Nanobody Mutations at the Helix and Strand Face of an ABM Domain

A phenylalanine on a helix, with valines and an isoleucine on nearby strands, gives one end of this binding site a hydrophobic character. The rest is more polar, running along a helix and into a loop. The target is an ABM domain-containing protein from Sphingobacteriaceae, and the binder is a nanobody. All structures and outcomes here are computed, and no affinity has been measured.

Target sequence: MKTVKVTYTVQPSFVEQNKVNVATFINDLKKLNNPNLRYGAFLKEDGKTFVHISSFKNEDVQKVLFELPSFIEFQKQRDNSGLELEPQIETLDHIATTAPTLD

Starting nanobody: QVQLVESGGGSVQPGESLRLSCQASGRISDLNSVAWYRQAPGKQRELVARIFGSGVTKYGDSAWGRFTISRDNTRNTVYLQMTSLNVEDTAVYYCNGRKGVPGEFDEYDDYWGRGTQVTVSS

Modelled complex:
């Protein structure tokens, strides 16, 4: 199991569109209903810094996300938008969770 | 893939202006952003200005109110208009293009030109 945290800051004028784009690909992930993939997106108190936390059983499950058209479109729009801070990626080792672990 | 070629550098006196051009061999609109960086002798390369696909611009501290970045998609060219030049602006100026790598978490390909020399001396 691999957990990834991505943090990035968008221009204030792009915040609402980014929320829409995030909701879109997460809804598509919900439709896939893949038990080996978890995804959450969060907004910091500054109202413009997004934190995405995702967990994958393996690299094959990660490819499901990367090949999702709505996720690709989200990345394209975000990267074109004029980011205040570029995405920072952290790979996290799992210690414990109250939810069932990814098998 | 994309090749970037800088031009417009040269020697000028303090207070004068220069316009740098960065021409792309491919479609400049396929890049997420294009930027100008500079490197003076003995110093690290630093951001001067960046323009995104949306048209949003960012400027480094060194450009403070004196430099303007712009993009012309029909000519596949990004410009840096530099005014009120001073000796501290002497550097090699590099064009950078950035494009996201498909199939990766937020990895980018960077394309760099070979640079153009700007020299400001009295």
């Amino acid at each position: 199991m691999k957990t990834v945290k991505v943090t990035y800051t968008v221009q204030p004028s792009f915040v609402e569109q980014n929320k829409v784009n995030v909701a879109t690909f997460i809804n598509d992930l919900k439709k896939l209903n893949n038990p080996n993939l978890r995804y959450g997106a969060f907004l910091k108190e500054d109202g413009k810094t997004f934190v995405h936390i995702s967990s994958f059983k393996n690299e094959d499950v990660q490819k499901v996300l990367f090949e999702l058209p709505s996720f690709i479109e989200f990345q394209k729009q975000r990267d074109n938008s004029g980011l205040e801070l570029e995405p920072q990626i952290e790979t996290l080792d799992h210690i414990a969770t109250t939810a069932p672990t990814l098998d | 893939q994309v090749q970037l070629v800088e031009s417009g550098g040269g020697s000028v006196q303090p207070g004068e202006s220069l316009r740098l051009s960065c021409q792309a061999s491919g479609r400049i609109s396929d890049l997420n952003s294009v930027a100008w960086y500079r490197q003076a002798p003995g110093k690290q390369r630093e951001l001067v200005a960046r323009i995104f696909g949306s048209g949003v611009t960012k400027y480094g501290d060194s450009a403070w109110g004196r430099f303007t970045i712009s993009r012309d998609n029909t000519r596949n060219t990004v410009y840096l208009q530099m005014t009120s030049l001073n000796v501290e602006d002497t550097a090699v100026y590099y064009c950078n293009g950035r494009k996201g790598v498909p199939g990766e978490f937020d990895e980018y390909d960077d394309y760099w030109g070979r640079g153009t020399q700007v020299t400001v001396s009295s």

Numbering is sequential along each chain, without an antibody numbering scheme. The nanobody's CDR3 loop reaches the hydrophobic patch around target Phe66, while CDR1 and CDR2 meet the stretch from target Asp79 to Glu84. Every mutation is in the nanobody, and each candidate is compared with the parent, the best design so far.

The first candidate combines N32H in CDR1 with G53Q and V56N in CDR2, and it is predicted to bind far worse. In the parent, Asn32 hydrogen bonds to target Asn80, Gly53 grazes the same residue, and Val56 rests against target Gln11 and Gly82. The candidate has no reliable bound structure. Added bulk or lost nonpolar contact could be responsible, but the three mutations cannot be separated.

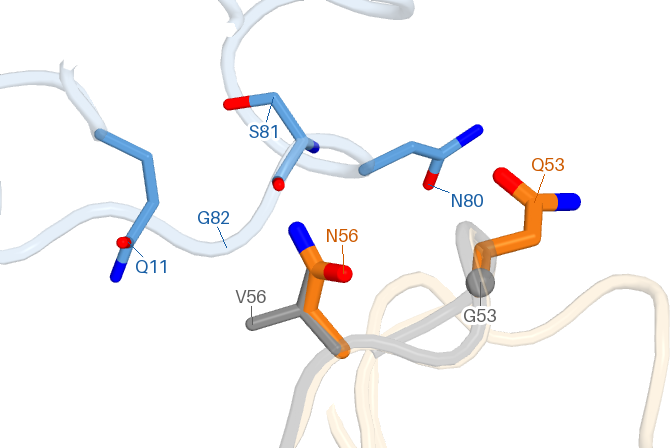
V56N and G53Q are laid onto the parent's pose near target Gln11, Asn80 and Gly82, with old side chains gray, new ones orange and target residues blue. Throughout, dashed lines are the polar contacts of just the one model drawn; the text follows the consensus of the predictions, so the two can differ.

With S54L in CDR2, the predicted effect is strongly negative. Binder Ser54 forms a backbone-to-backbone hydrogen bond with target Asn80 and also bonds to the backbone of Asn80 and Ser81. Leucine is larger and has no hydroxyl, so it probably cannot sustain this close polar fit, and no convincing complex emerges.

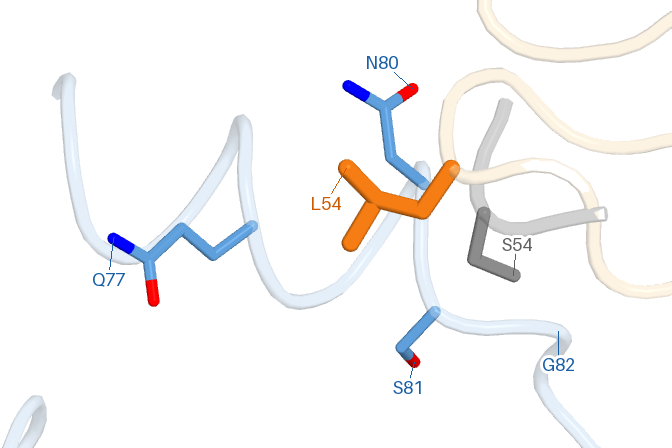
S54L is shown beside target Asn80, Ser81 and Gly82.

L31N in CDR1 leaves predicted binding about the same. Leucine and asparagine both only brush target Asn80, which suggests that the position lies at the margin of the interface. The parent is kept.

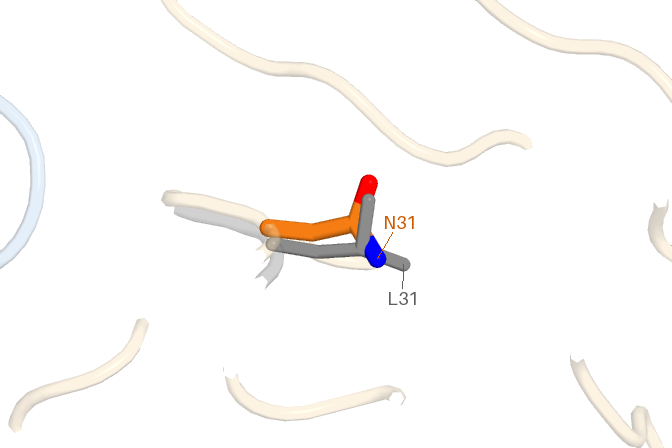
L31N is shown with no target residue close enough to be drawn.

Y108V in CDR3 is expected to hurt. Binder Tyr108 lies against target Asp79 and hydrogen bonds to it. Valine has neither the reach nor a polar group to do the same, a plausible reason why the binding pose becomes uncertain.

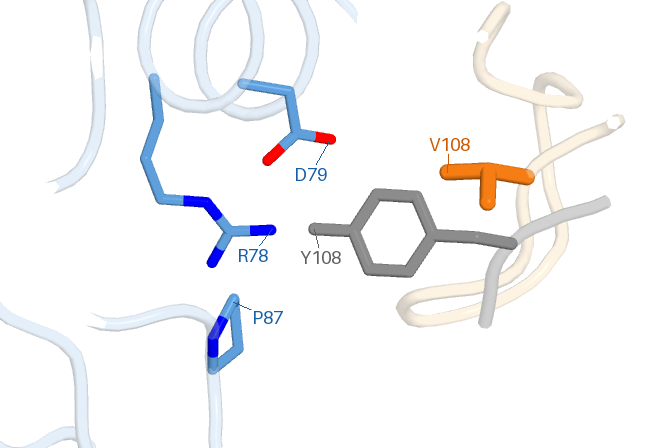
Y108V is shown near target Arg78, Asp79 and Pro87.

A candidate carrying F52L in CDR2 comes out far behind in the prediction. Binder Phe52 covers target Gly82, where the absence of a side chain lets a flat ring approach the backbone. Leucine is also hydrophobic, yet it yields no dependable pose, so shape appears to matter here.

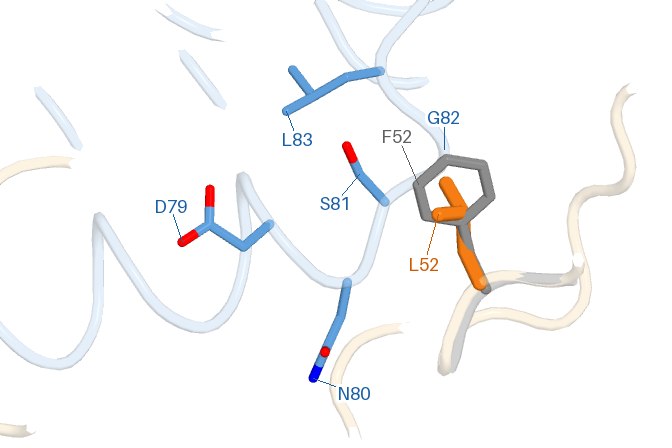
F52L is laid onto the parent's pose beside target Asp79 through Leu83.

Together, F52Y and V56I in CDR2 and V101G in CDR3 are expected to reduce affinity. The parent's Phe52 and Val56 both touch target Gly82, while its Val101 has no persistent contact. The candidate cannot be placed with confidence. Both CDR2 changes are conservative, and glycine may loosen CDR3, but no single mutation can be blamed.

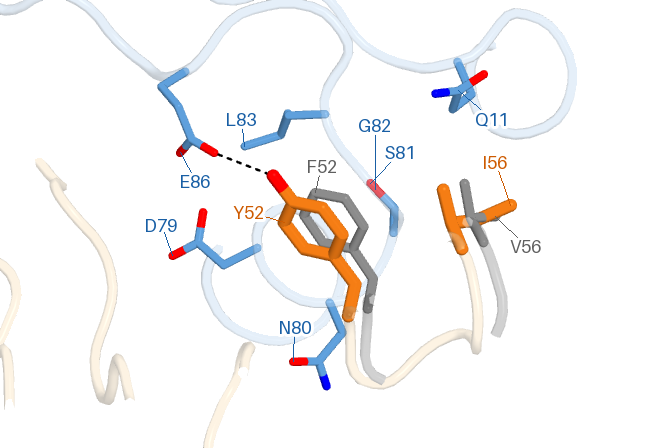
F52Y and V56I are shown near target Gln11, Gly82 and Leu83.

F105Y in CDR3 is predicted to bind much worse. Binder Phe105 nestles among target Val4, Phe56, Gln62, Leu65 and Phe66, and the tyrosine version finds no secure pose. A hydroxyl is costly to bury without a hydrogen-bond partner, and the ring as held in this parent may not offer it one.

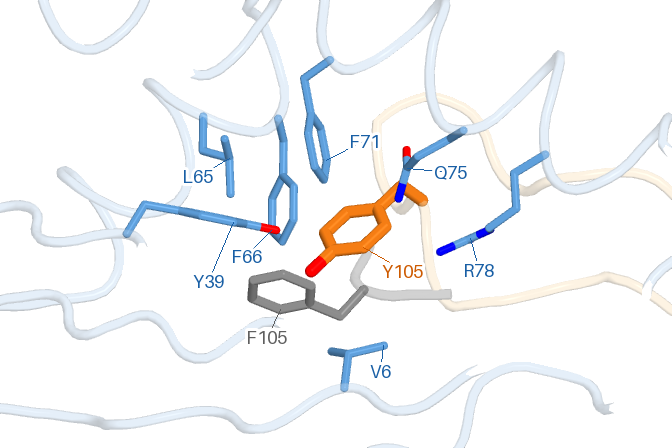
F105Y is laid onto the parent's pose among target Val6, Leu65, Phe66 and Phe71.

D106S, also in CDR3, is expected to enhance affinity. Binder Asp106 forms a salt bridge with target Arg78 and a hydrogen bond with Gln75. Serine gives up both while staying against target Pro87 and Ile89. In exchange, the backbone of binder Glu104 bonds to target Gln75, and binder Phe105 gains a backbone bond to target Arg78 and contact with Val6. Binder Lys58 loses its bond to target Glu84. The smaller, neutral residue seems to let the loop settle in a way that outweighs the salt bridge. This candidate becomes the parent.

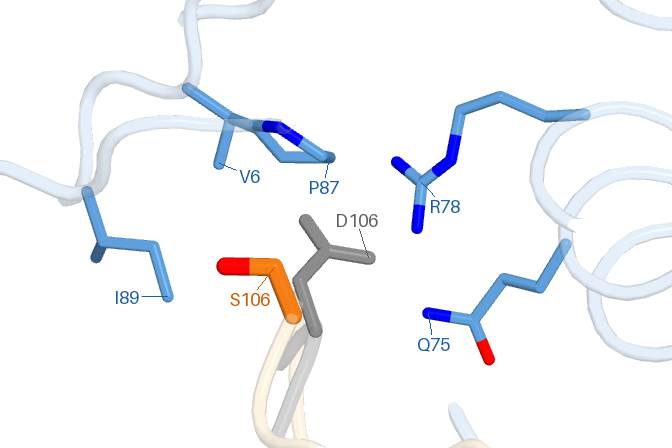
D106S is shown among target Gln75, Arg78, Pro87 and Ile89.

The combination of N32A, F105Y and Y108K is expected to hurt greatly, and it has no trustworthy pose. Alanine cannot make the hydrogen bond from binder Asn32 to target Asn80, and tyrosine again brings a hydroxyl to the hydrophobic patch. Lysine might in principle pair with target Asp79, but it lacks the ring that binder Tyr108 rests on Asp79 and Pro87. The share of each mutation is unknown.

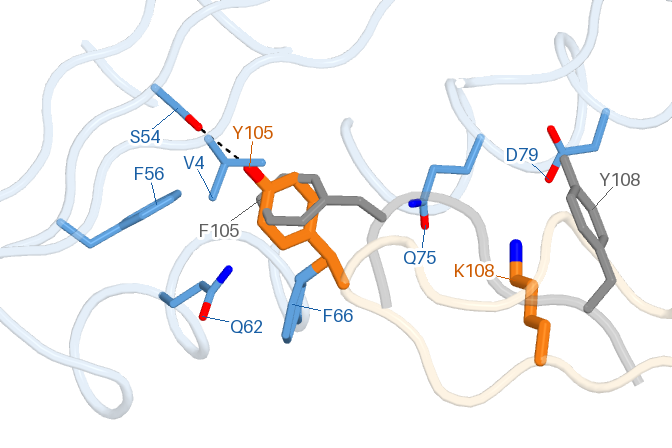
F105Y and Y108K are shown near target Phe56, Gln62, Phe66 and Asp79.

Y108H comes out behind in the prediction. The tyrosine's hydrogen bond to target Asp79 and its packing on Asp79 and Pro87 give way to a faint touch on target Glu86. Histidine is aromatic and polar but shorter, so reach is probably what it lacks in this parent.

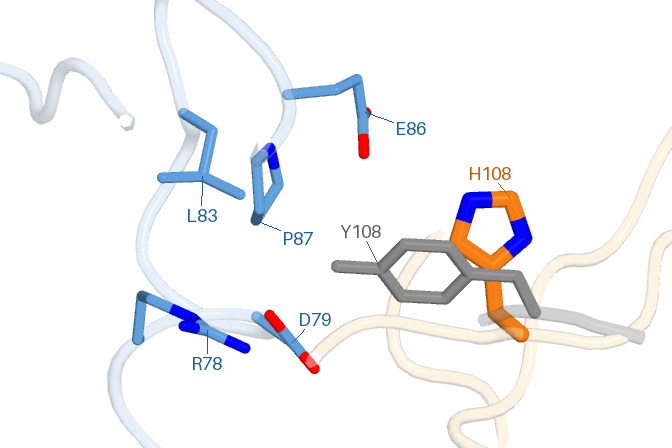
Y108H is shown near target Asp79, Glu86 and Pro87.

For L31G, N32T and F52V together, the predicted effect is strongly negative, with no well-defined complex. Binder Leu31 has little contact to lose, but Asn32 engages target Asp79 and Asn80, and Phe52 covers target Gly82. Loss of that ring would fit the F52L result, although the CDR1 mutations may contribute.

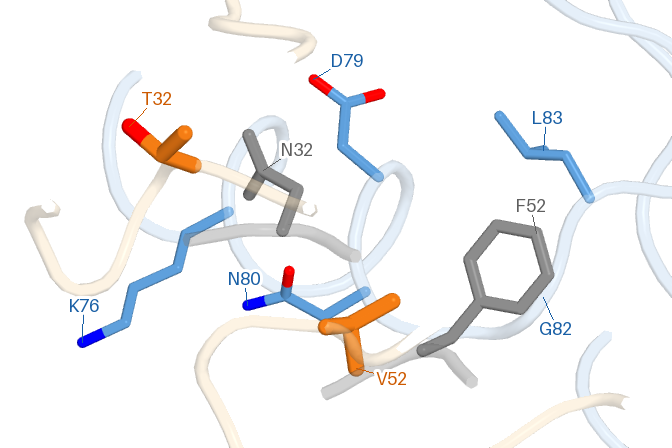
F52V and N32T are shown near target Asp79, Asn80 and Gly82.

V56M in CDR2 makes no appreciable difference to the prediction. In this parent, binder Val56 touches target Gly82, and methionine keeps that contact while extending to target Gln11. The position apparently has room for a longer nonpolar chain without rewarding it, and valine stays.

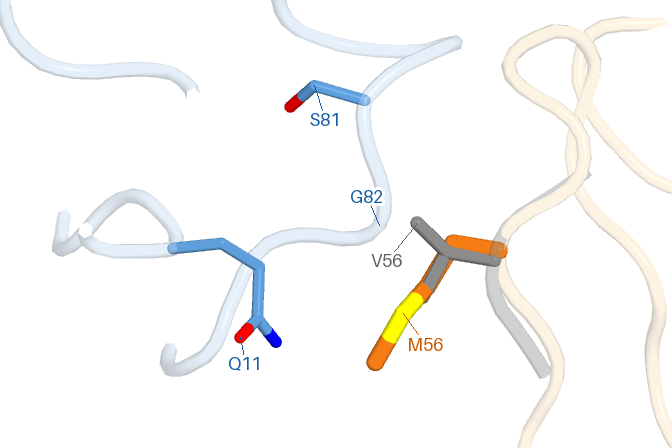
V56M is shown beside target Gln11, Ser81 and Gly82.

K58L, in the same loop, is expected to reduce affinity sharply. Binder Lys58 hydrogen bonds to the backbone of target Leu83. Leucine has no side-chain donor, and the modelled complex becomes unreliable, suggesting that this bond helps hold CDR2 against the target loop.

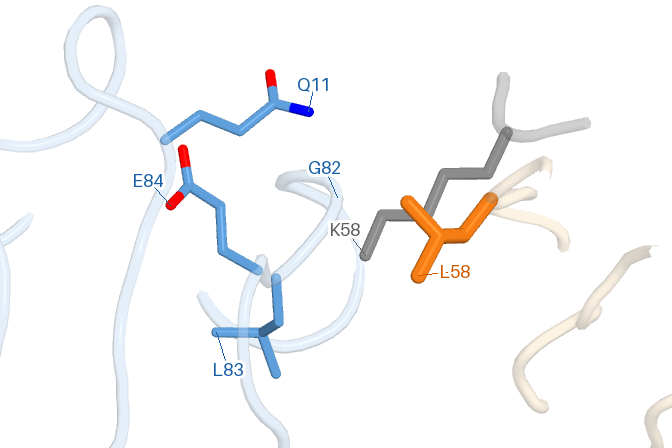
K58L is shown near target Gly82, Leu83 and Glu84.

F52Y on its own comes out ahead in the prediction. Tyrosine lies on target Gly82 just as phenylalanine does, preserving the flat ring, and the contacts do not explain the gain. The earlier setback involving F52Y may therefore reflect its companion mutations or the different parent. Tyr52 is carried forward.

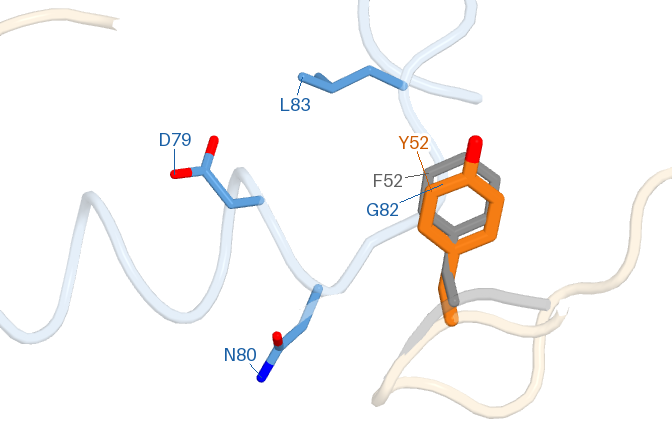
F52Y is shown beside target Asp79, Asn80, Gly82 and Leu83.

E104Y in CDR3 is expected to help. Both residues bond to target Gln75 through their backbone. Elsewhere, binder Tyr108 gains a hydrogen bond to target Glu86, while binder Arg98 loses its salt bridge to Glu86 and binder Ser106 loses contact with target Ile89. These trades give no clear explanation, though an uncharged ring may suit the neighborhood of target Phe66 better than a carboxylate does. The mutation joins the parent.

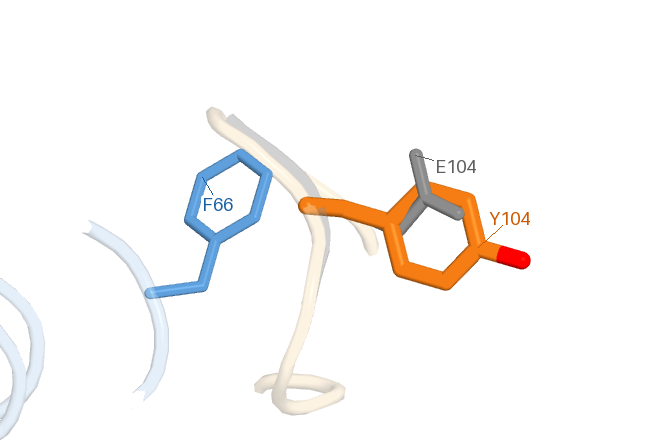
E104Y is shown beside target Phe66.

A candidate with N32Y in CDR1 and G100F and F105Y in CDR3 is predicted to bind better. Binder Tyr32 gives up the asparagine's hydrogen bond and lies across target Asp79 and Asn80. Where Gly100 had no lasting contact, Phe100 covers target Ile72, Gln75 and Lys76 on the helix. Binder Tyr105 stays in the hydrophobic patch and keeps its backbone bonds, exchanging contact with target Phe56 and Leu65 for packing and a hydrogen bond with Gln62. Binder Pro102 now meets target Ile72 and binder Tyr104 meets target Phe66, while binder Tyr108 lets go of target Asp79 and Glu86.

F105Y fares badly in earlier candidates, so its setting evidently matters: the remodelled loop may position the hydroxyl where target Gln62 can satisfy it. It is also possible that the other mutations offset a remaining cost. None can be credited alone, and all three are carried forward.

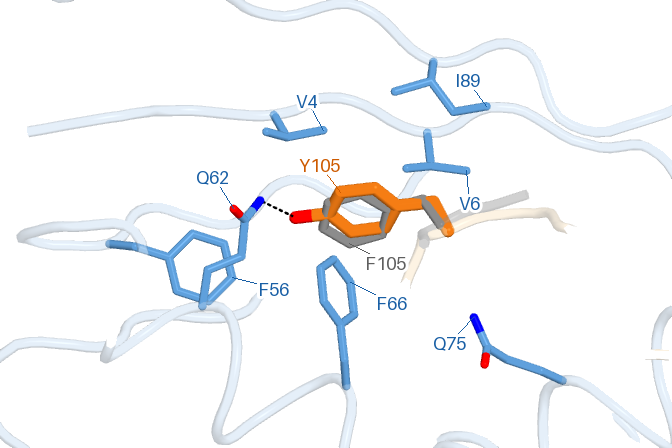
F105Y is shown among target Val4, Val6, Phe56, Gln62, Phe66 and Ile89.

G53Q and K58Y in CDR2, with S106M in CDR3, come out far behind in the prediction and leave the pose unresolved. Larger side chains replace binder Gly53 beside target Asn80 and binder Ser106 against target Pro87, and the lysine that bonds to target Leu83 is gone. Crowding and the lost bond are both plausible causes.

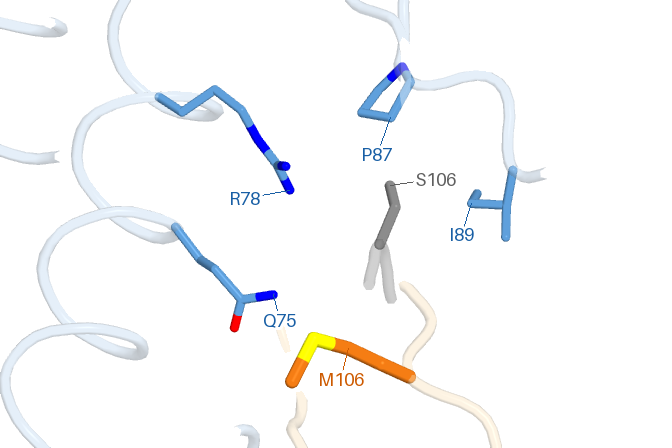
S106M is laid onto the parent's pose near target Gln75, Arg78, Pro87 and Ile89.

Y105V is expected to hurt severely. Binder Tyr105 spans target Val4, Val6, Phe66 and Ile89 and hydrogen bonds to Gln62. Valine is probably too short to fill that space, and no credible complex forms in the model.

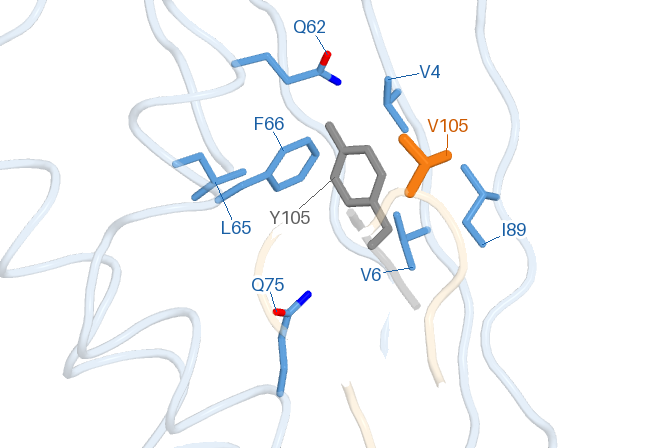
Y105V is laid onto the parent's pose among target Val4, Val6, Gln62, Phe66 and Ile89.

The best design carries N32Y, F52Y, G100F, E104Y, F105Y and D106S. It is predicted to bind far better than the starting nanobody, with a confidently modelled interface in which the salt bridge from binder Arg98 to target Glu86 is present again.

Final nanobody: QVQLVESGGGSVQPGESLRLSCQASGRISDLYSVAWYRQAPGKQRELVARIYGSGVTKYGDSAWGRFTISRDNTRNTVYLQMTSLNVEDTAVYYCNGRKFVPGYYSEYDDYWGRGTQVTVSS

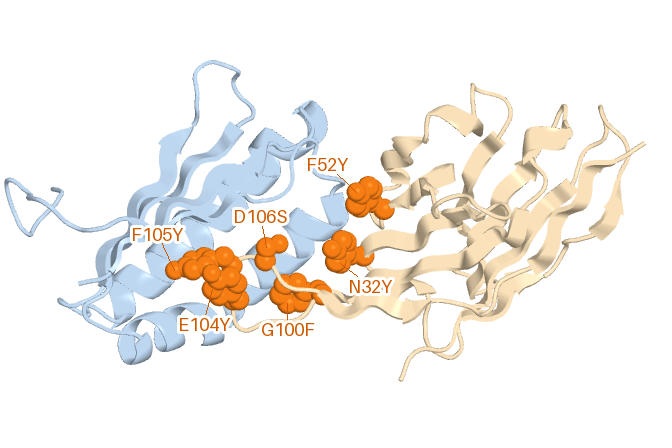
The final complex shows the target in pale blue and the binder in pale orange, with side chains that differ from the start as orange spheres.

The predictions favor a binder that holds both ends of this site. At the hydrophobic patch around target Phe66, they favor a large aromatic residue at binder position 105, with tyrosine accepted only in the setting where it bonds to target Gln62. Serine at binder position 106 is preferred to aspartate, and it accompanies backbone bonds from CDR3 to target Gln75 and Arg78. Tyrosine is favored at binder position 104. Rings at binder positions 32 and 100 cover the target's helical surface, though they are supported only as part of a combination.

At the target's Asn80 to Leu83 stretch, the predictions favor a flat ring at binder position 52, preferably tyrosine, with the small Ser54 and the long donor Lys58 bonding to exposed backbone. Binder positions 31 and 56 allow some variation. The changes to avoid are aliphatic replacements for the rings at 52 and 105, leucine in place of Ser54 or Lys58, and a shorter residue at 108 while that tyrosine engages target Asp79.